A phenylalanine on one of the target's helices sits at the heart of this site, with methionine, isoleucine and leucine side chains extending the hydrophobic patch and charged residues along its rim. The target is an Actinobacteria/chloroflexi VLRF1 release factor domain-containing protein from Chloroflexota, and the binder is a 63-residue minibinder.

Target sequence: MSTKIQIIKQSEIFLNPTDLMKFIHEMSEQFYTEKTVYLAPVEKNASRSITAKISGPVIEKLVEQLDESNTGYMIIRRDMDVSVIIPPFPFSMDAIIEGDDTIMLEDMFDSSFEVGVILIRLGRFAIGVLKGDQLISSKTDTRQMKNRHRAGGSSQRRFERSRERLIRELFDKTCEVTKSLFDPHKSTIKYVFLGGEKHTIGRFLNRCEYLQKSGFDIQSRILSVDIPNNDAIKSIHQEVYKSKLLNYKIVIN

Starting binder: MEKKYLLAQKQEYIAGHLLKLLQNNPDSDPKQAEEMKKAYEAAKKEVAKVAAEYQESLEKEEQ

Folding the sequences together gives this model.
């Protein structure tokens, strides 16, 4: 009697909603789906839900290996092939469906709710409110940043203090513009995303009292952006709506 | 050996389909498509390897 289950990642990619639905449909046409499992995001220490346990030993073991997800998982098992979808927005409930199902995922992509986006890197920001792929409002700005290092001694200390002041001014302006753009939509924005560099984002969030007190559902997934400019905010819906698709093969010894 | 071979073929099919999706989408990240192409080629090599092992196991059973 084999007691060893190996779960081996085959690929990890991001897909937009159209391509993700095409993939799921094609696999369902070509292969028999035993089970579709939705796992809503779980609070701390609850990643091993009863839903995962009753889904069987393969799915239970797979969930133990997965990184925590603030949006949950959709798990599709086809014999010894398992697909895991990490959606861009949180699933609302757990579900186990014998066979194929895409209802909760389709509902998510069709919802057209509003999303706040803050893109920030040192020297500039771009902020917007989206509804689906439509940019409702936005603002961008550029701030002069001094070179990191020029000289030693007292000149270096004066330079670093000046640079730190410019960074704080950037954060305060970013926060001010965020409040200006988000307040008209405060009852309709469902999620907020940040993009840029992780350390910069953390510092910004620690300084921006508006966001700290707002009650917005700030998502932990950091959007990829090189330059927070007008082009970036106009196309950021492509990053907001992407899902991560992981494919695994199962080997039982 | 038959199940191992069928799984390898399935993994090749999946990788090929994902590569096709990425290549046909002009907005996709070309680095993803290149990485998926490498995964597809690796899956093709695995099918060939497992096919040879499966054929060998069938020949041993005939003896």
């Amino acid at each position: 009697m084999s007691t060893k289950i190996q779960i081996i990642k085959q690929s990890e990619i991001f897909l937009n909603p159209t391509d993700l639905m095409k993939f799921i449909h094609e696999m369902s046409e070509q292969f028999y789906t035993e089970k579709t499992v939705y796992l809503a995001p779980v609070e701390k220490n609850a990643s091993r839900s009863i839903t995962a346990k009753i889904s069987g030993p393969v799915i239970e073991k797979l969930v133990e290996q997965l990184d925590e997800s603030n949006t949950g998982y959709m798990i599709i098992r086809r014999d010894m092939d398992v697909s895991v979808i990490i959606p861009p927005f949180p699933f609302s409930m757990d579900a186990i469906i014998e066979g194929d199902d895409t209802i909760m995922l389709e509902d998510m992509f069709d919802s057209s709710f509003e999303v706040g986006v803050i893109l920030i890197r040192l020297g500039r920001f771009a902020i917007g409110v989206l509804k689906g792929d439509q940019l409702i409002s936005s603002k961008t700005d550029t701030r002069q940043m001094k070179n990191r290092h020029r000289a030693g001694g007292s000149s270096q200390r004066r330079f670093e203090r000046s640079r730190e002041r410019l960074i704080r001014e950037l954060f305060d302006k970013t926060c001010e513009v965020t409040k200006s753009l988000f307040d008209p939509h405060k009852s309709t924005i469902k999620y907020v995303f940040l993009g840029g560099e992780k350390h910069t984002i953390g510092r910004f969030l620690n300084r921006c009292e508006y966001l700290q007190k707002s009650g917005f559902d700030i998502q932990s997934r950091i959007l990829s952006v090189d330059i927070p400019n007008n082009d970036a905010i106009k196309s950021i819906h492509q990053e907001v709506y992407k899902s991560k698709l992981l494919n695994y093969k199962i080997v039982i010894n | 050996m038959e199940k191992k071979y069928l799984l390898a073929q399935k993994q090749e099919y999946i990788a090929g389909h994902l590569l096709k999706l990425l290549q046909n989408n002009p907005d996709s990240d070309p680095k993803q498509a290149e990485e998926m192409k490498k995964a597809y080629e690796a899956a093709k090599k695995e099918v060939a390897k497992v096919a040879a092992e499966y054929q060998e196991s069938l020949e041993k059973e005939e003896q």

Every structure and binding effect here is computed, not measured.

The binder lays helix 1 across target Phe23, Met27 and Ile13, while the following loop and helix 2 add contacts around target Asp19 and Phe14. All mutations are in the binder, and each variant is built on and compared with the baseline, meaning the best design so far.

## Variant 1: A39V

Binder Ala39, on helix 2, has no persistent contact with the target. Here A39V raises predicted binding, and the variant becomes the baseline.

The valine only grazes target Gln10. A little extra nonpolar surface at the edge of the interface may help, but so light a contact hardly explains the gain.

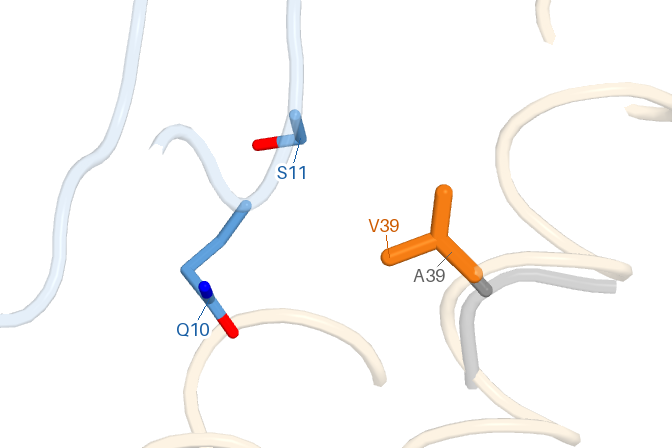
A39V beside target Gln10 and Ser11, with the old side chain in gray, the new one in orange and target residues in blue. In every panel, a dashed line is a polar contact in that particular model; the text follows the consensus of the predictions, so the two can differ.

## Variant 2: N24D

Binder Asn24, at the end of helix 1, makes no lasting target contact. Against the baseline, N24D is computed to be about equivalent and is not kept.

The aspartate does not engage the target either, which probably explains why its charge is tolerated. Binder Asp27 loses its contact with target Gln238 at no evident cost.

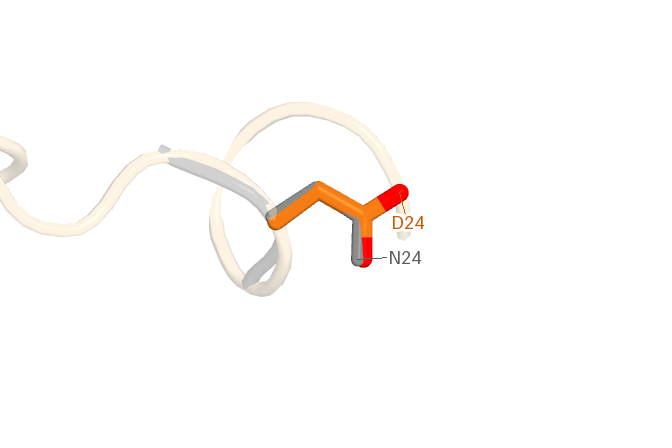
N24D, with no target residue close enough to be drawn.

## Variant 3: L7M and N25L

In the binder, Leu7 on helix 1 rests against target Met80, and Asn25 in the loop hydrogen-bonds to target Asp19. With L7M and N25L, the design is predicted to be a far weaker binder, so the baseline stands.

No reliable bound arrangement emerges, leaving no new contacts to read. Leucine's side chain cannot hydrogen-bond to target Asp19, which makes N25L a reasonable suspect, but the two mutations are not separated.

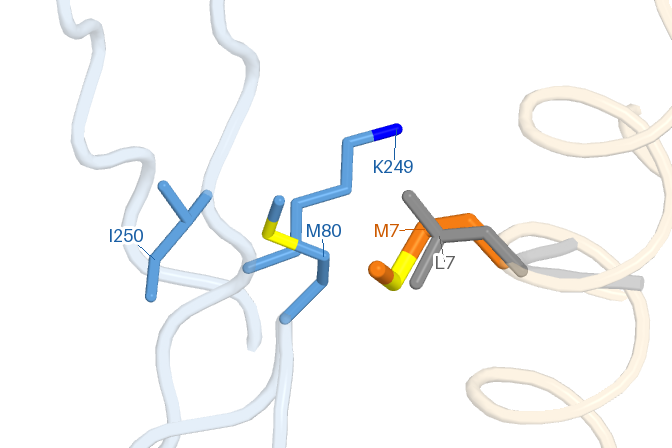
L7M near target Met80, Lys249 and Ile250, with the variant laid onto the earlier design's pose.

## Variant 4: H17F and M36Q

Binder His17, on helix 1, lies against target Phe23, Glu26 and Met27, while binder Met36, on helix 2, touches target Ser11. Here H17F and M36Q together raise predicted binding, and both are carried forward.

The phenylalanine keeps the histidine's partners and adds target Lys22. The glutamine just brushes target Ser11 and Ile13, and binder Ile14 loses contact with target Asp81. A nonpolar ring plausibly suits the hydrophobic patch and the carbon stems of the charged residues beside it, though the gain belongs to the pair.

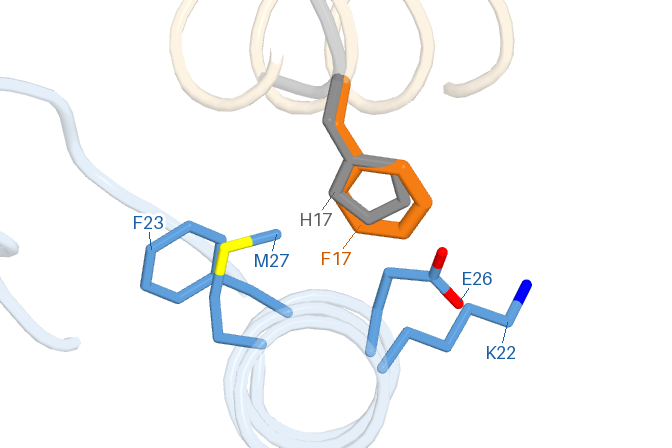
H17F with target Lys22, Phe23, Glu26 and Met27.

## Variant 5: Q32I

Binder Gln32, on helix 2, sits against target Ile13 and Phe14 and hydrogen-bonds to the latter's backbone. Compared with the baseline, Q32I comes out far worse in the prediction and is dropped.

The isoleucine retains only target Ile13. The likely problem is the missing hydrogen bond, since a hydrocarbon cannot satisfy a polar backbone group on the target strand. Binder Asp27 also leaves target Gln238, but that loss is tolerated in variant 2.

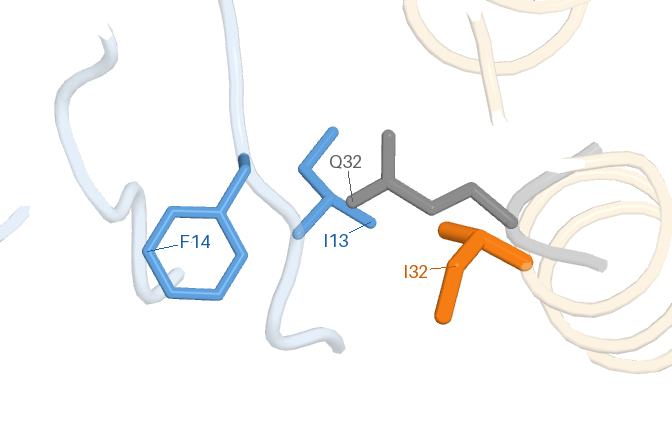
Q32I with target Ile13 and Phe14.

## Variant 6: Q11N and V39M

Binder Gln11, on helix 1, hydrogen-bonds to target Asp81 and leans on target Lys249, while binder Val39 grazes target Gln10. As a variant of the baseline, Q11N with V39M is a weaker binder in the model, and neither mutation is kept.

The asparagine loses the hydrogen bond and only skims target Gln10 and Lys249. The methionine meets target Ser11, and binder Leu18 loses target Leu245. Asparagine may be one carbon too short to reach the aspartate, although V39M could contribute.

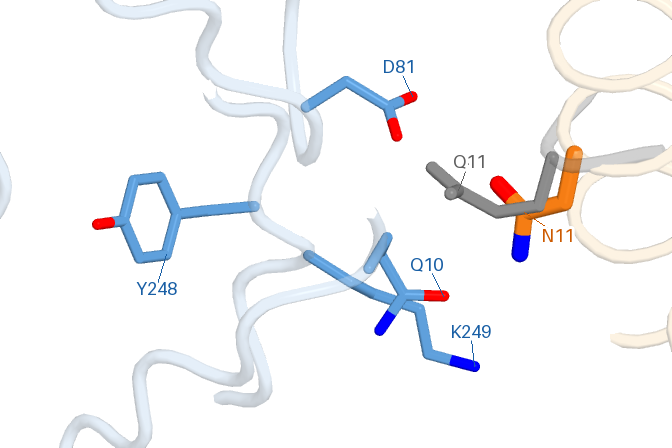
Q11N with target Gln10, Asp81, Tyr248 and Lys249.

## Variant 7: L7S and V39A

Binder Leu7 now contacts target Met80 and Lys249, and binder Val39 lightly touches target Gln10. Here L7S and V39A lower predicted binding, leaving the baseline as it is.

The serine scarcely reaches target Lys249, the alanine has no stable partner, and binder Leu18 again loses target Leu245. A small polar side chain probably covers target Met80 poorly. However, this variant also undoes A39V, so the cost cannot be assigned to serine alone.

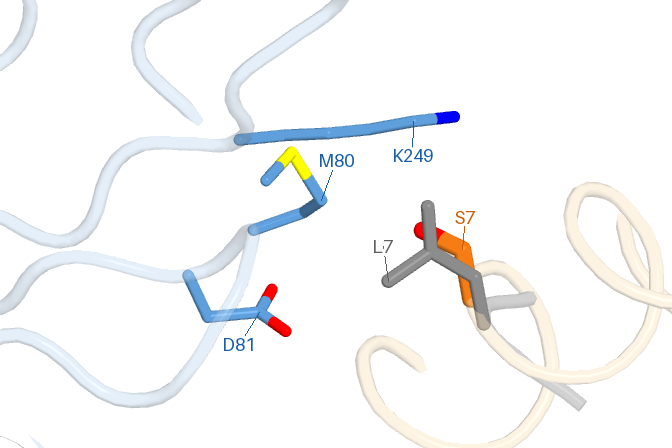
L7S with target Met80, Asp81 and Lys249.

## Variant 8: Q36N

Binder Gln36 makes glancing contact with target Ser11 and Ile13. Set against the baseline, Q36N is predicted to be roughly equivalent and is not adopted.

The shorter amide brushes target Ser11, Glu12 and Ile13. Trading one set of light contacts for another apparently matters little.

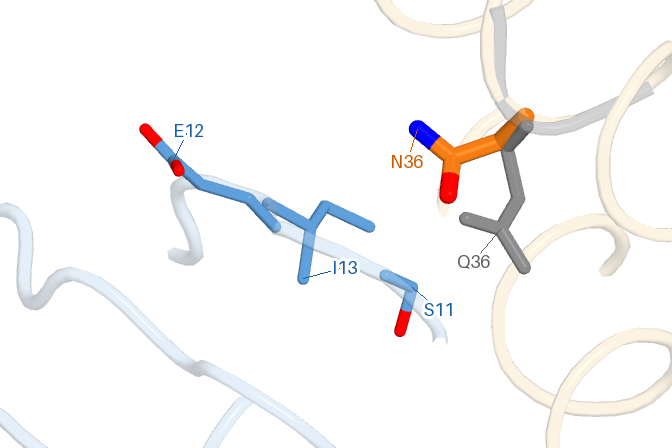
Q36N with target Ser11, Glu12 and Ile13.

## Variant 9: V39L

Binder Val39 sits just within reach of target Gln10. The V39L variant is modelled as an about equally effective binder, so valine stays.

The leucine settles against target Ser11, while binder Leu18 loses target Leu245. These changes may offset each other, or both may be minor.

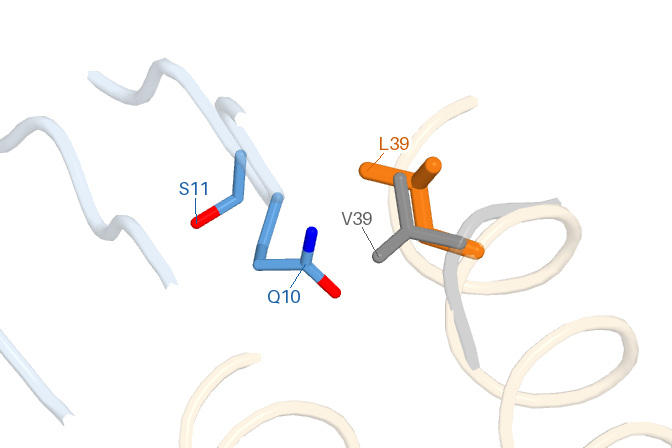
V39L with target Gln10 and Ser11.

## Variant 10: L21P

Binder Leu21, late in helix 1, nestles against target Asp19, Lys22 and Phe23. Here L21P sharply lowers predicted binding and is discarded.

The proline touches only target Asp19, and binder Asn25 loses its hydrogen bond to that residue. Proline lacks both leucine's reach and the backbone NH that a helix uses, so it probably strips away hydrophobic contact and disturbs the adjoining loop as well.

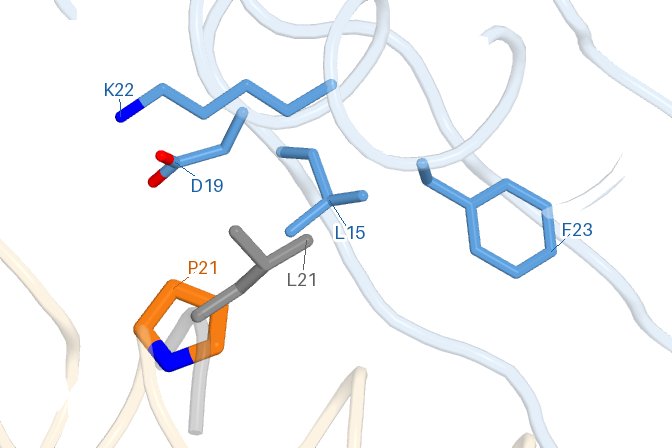
L21P with target Leu15, Asp19, Lys22 and Phe23.

## Variant 11: L21K and Q36N

Binder Leu21 covers target Asp19, Lys22 and Phe23, while binder Gln36 skims target Ser11 and Ile13. Relative to the baseline, L21K with Q36N is computed to be far worse, and the pair is dropped.

The binder cannot be placed on the target with confidence. Since Q36N alone is about neutral, L21K is the likely cause. Lysine might seem a good partner for target Asp19, but it would also bring positive charge beside target Lys22 and the nonpolar ring of Phe23.

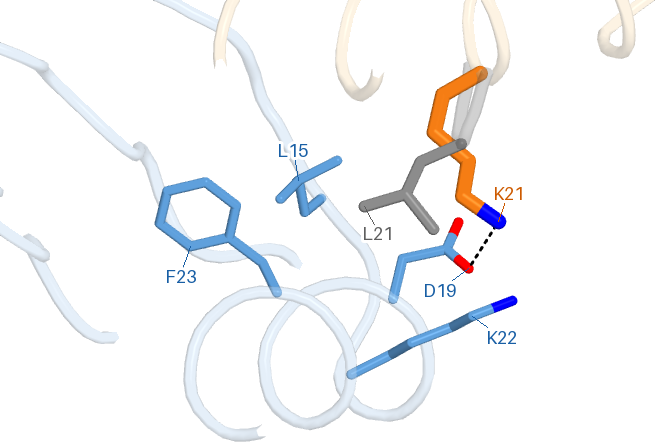
L21K with target Leu15, Asp19, Lys22 and Phe23.

## Variant 12: L18F

Binder Leu18, on helix 1, fits among target Ile13, Phe23 and Leu245. As a variant of the baseline, L18F is predicted to be a much weaker binder and is not kept.

The ring retains those partners and adds target Ser11 and Asn247. Binder Leu21 gains target Leu15, and binder Gln36 hydrogen-bonds to target Ser11. However, binder Ile14 and Leu21 both lose target Phe23. The bulkier side chain seems to pry its neighbors off the center of the site, a loss the added contacts do not repay.

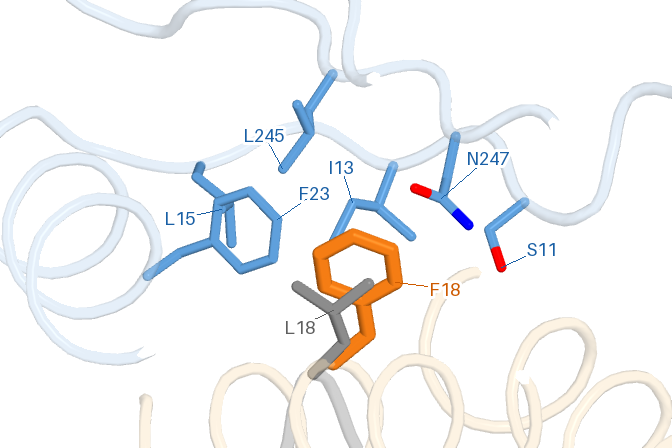
L18F with target Ser11, Ile13, Leu15, Phe23, Leu245 and Asn247.

## Variant 13: K10R and Q36G

Binder Lys10, on helix 1, lies along target Phe31 and Asp81 and hydrogen-bonds to the backbone of target Arg78. Binder Gln36 lightly touches target Ser11 and Ile13. Here K10R and Q36G keep predicted binding about steady, and the baseline is unchanged.

The arginine contacts target Phe31, Met80 and Asp81, trading the backbone hydrogen bond for salt bridges to target Asp79 and Asp81. The glycine has no lasting contact. Binder Ile14 regains target Asp81, while binder Leu18 loses target Leu245. Salt bridges near solvent often yield little, and glycine's poor helix propensity could also mask a benefit.

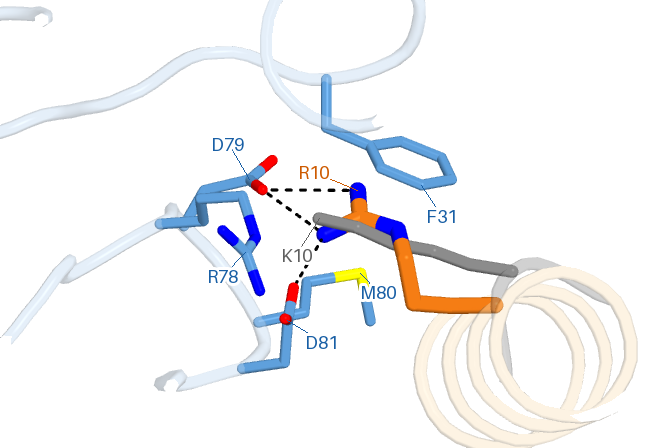
K10R with target Phe31, Arg78, Asp79, Met80 and Asp81.

## Variant 14: N24D and V39A

Binder Asn24 has no regular target partner, and binder Val39 grazes target Gln10. Against the baseline, N24D with V39A comes out about equivalent in the prediction and is not carried forward.

The aspartate stays clear of the target, and the alanine now grazes target Gln10 too. Given variant 1, you might expect removing valine to hurt. The contacts do not settle why it doesn't here, so treat valine's advantage as dependent on context.

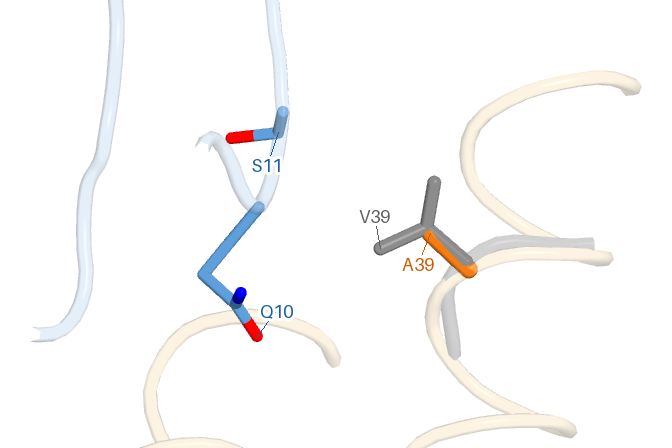
V39A with target Gln10 and Ser11.

## Variant 15: F17Y and L18G

Binder Phe17 rests on target Lys22, Phe23, Glu26 and Met27, and binder Leu18 on target Ile13, Phe23 and Leu245. With F17Y and L18G, the design is expected to be a far weaker binder, so the baseline holds.

The model gives no trustworthy placement. Glycine removes a central hydrophobic side chain and tends to loosen helices, making it the likelier culprit, but the tyrosine is never tested alone.

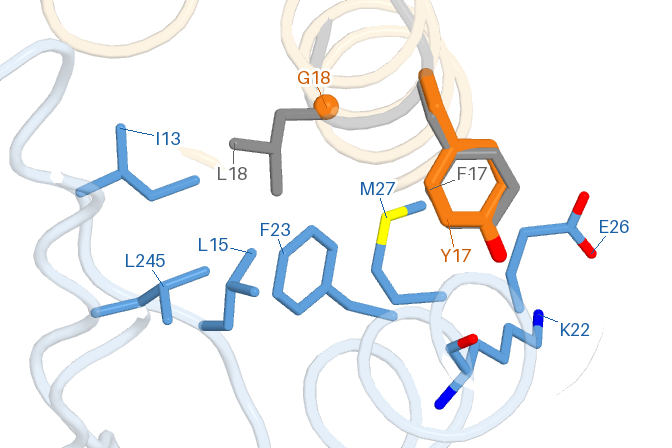
F17Y and L18G near target Ile13, Leu15, Lys22, Phe23, Glu26, Met27 and Leu245, with the variant laid onto the earlier design's pose.

## Variant 16: K10Q

Binder Lys10 touches target Phe31 and Asp81 and hydrogen-bonds to the target backbone at Arg78. Compared with the baseline, K10Q is predicted to be better, and it is kept.

The glutamine preserves the contact with target Phe31 and the backbone hydrogen bond. It gives up target Asp81, which binder Ile14 now touches again. Positive charge appears unnecessary despite the nearby aspartates, perhaps because a neutral amide makes the same hydrogen bond at a lower cost in shedding water.

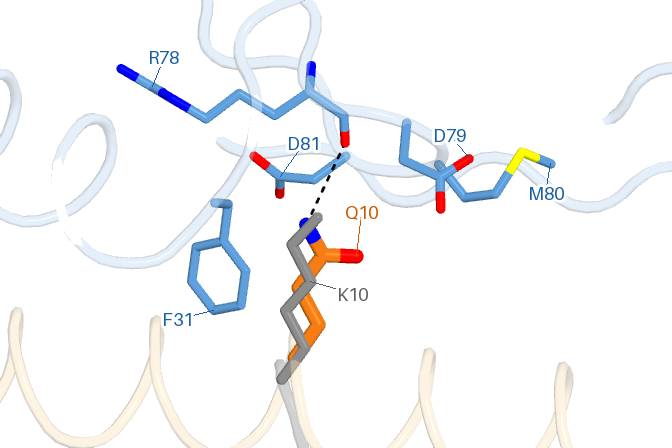
K10Q with target Phe31, Arg78, Asp79, Met80 and Asp81.

## The final design and what the target wants

The best design overall is variant 16, carrying K10Q, H17F, M36Q and A39V. It is predicted to bind far better than the start, and its interface is modelled with confidence.

Final binder: MEKKYLLAQQQEYIAGFLLKLLQNNPDSDPKQAEEQKKVYEAAKKEVAKVAAEYQESLEKEEQ

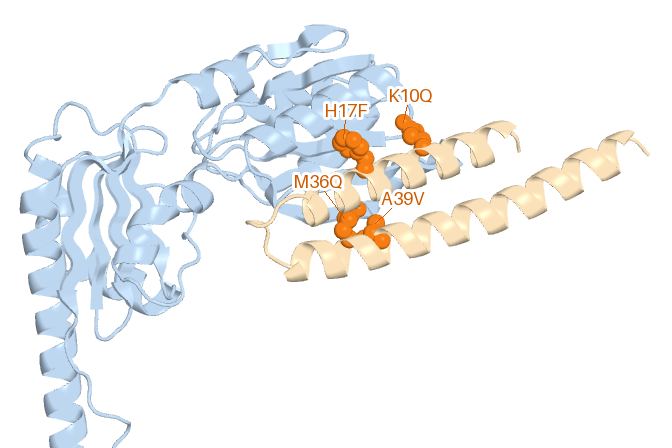
The final complex, with the target in pale blue, the binder in pale orange and side chains that differ from the start as orange spheres.

The predictions favor a closely fitted hydrophobic face on helix 1, with binder Ile14, Phe17, Leu18 and Leu21 gathered around target Phe23. Leucine suits positions 18 and 21, while the support for Phe17 comes from a paired mutation.

Around that core, they favor neutral amides that reach their hydrogen-bond partners: binder Gln32 to the target's Phe14 backbone, and binder Gln10 to its Arg78 backbone. Paired mutations also suggest keeping binder Gln11 for target Asp81, binder Asn25 for target Asp19, and binder Leu7 as nonpolar cover for target Met80. Binder Tyr13 hydrogen-bonds to target Glu26 but, like binder Ile14, is never varied. Binder positions 24, 36 and 39 look more forgiving, even though Gln36 hydrogen-bonds to target Ser11 in the final model.

In the binder, the predictions argue against aromatic bulk at 18, proline at 21 and a hydrocarbon at 32, and probably against glycine at 18 and lysine at 21. They favor preserving the fit around target Phe23 and the hydrogen bonds to the target backbone over simply adding contacts.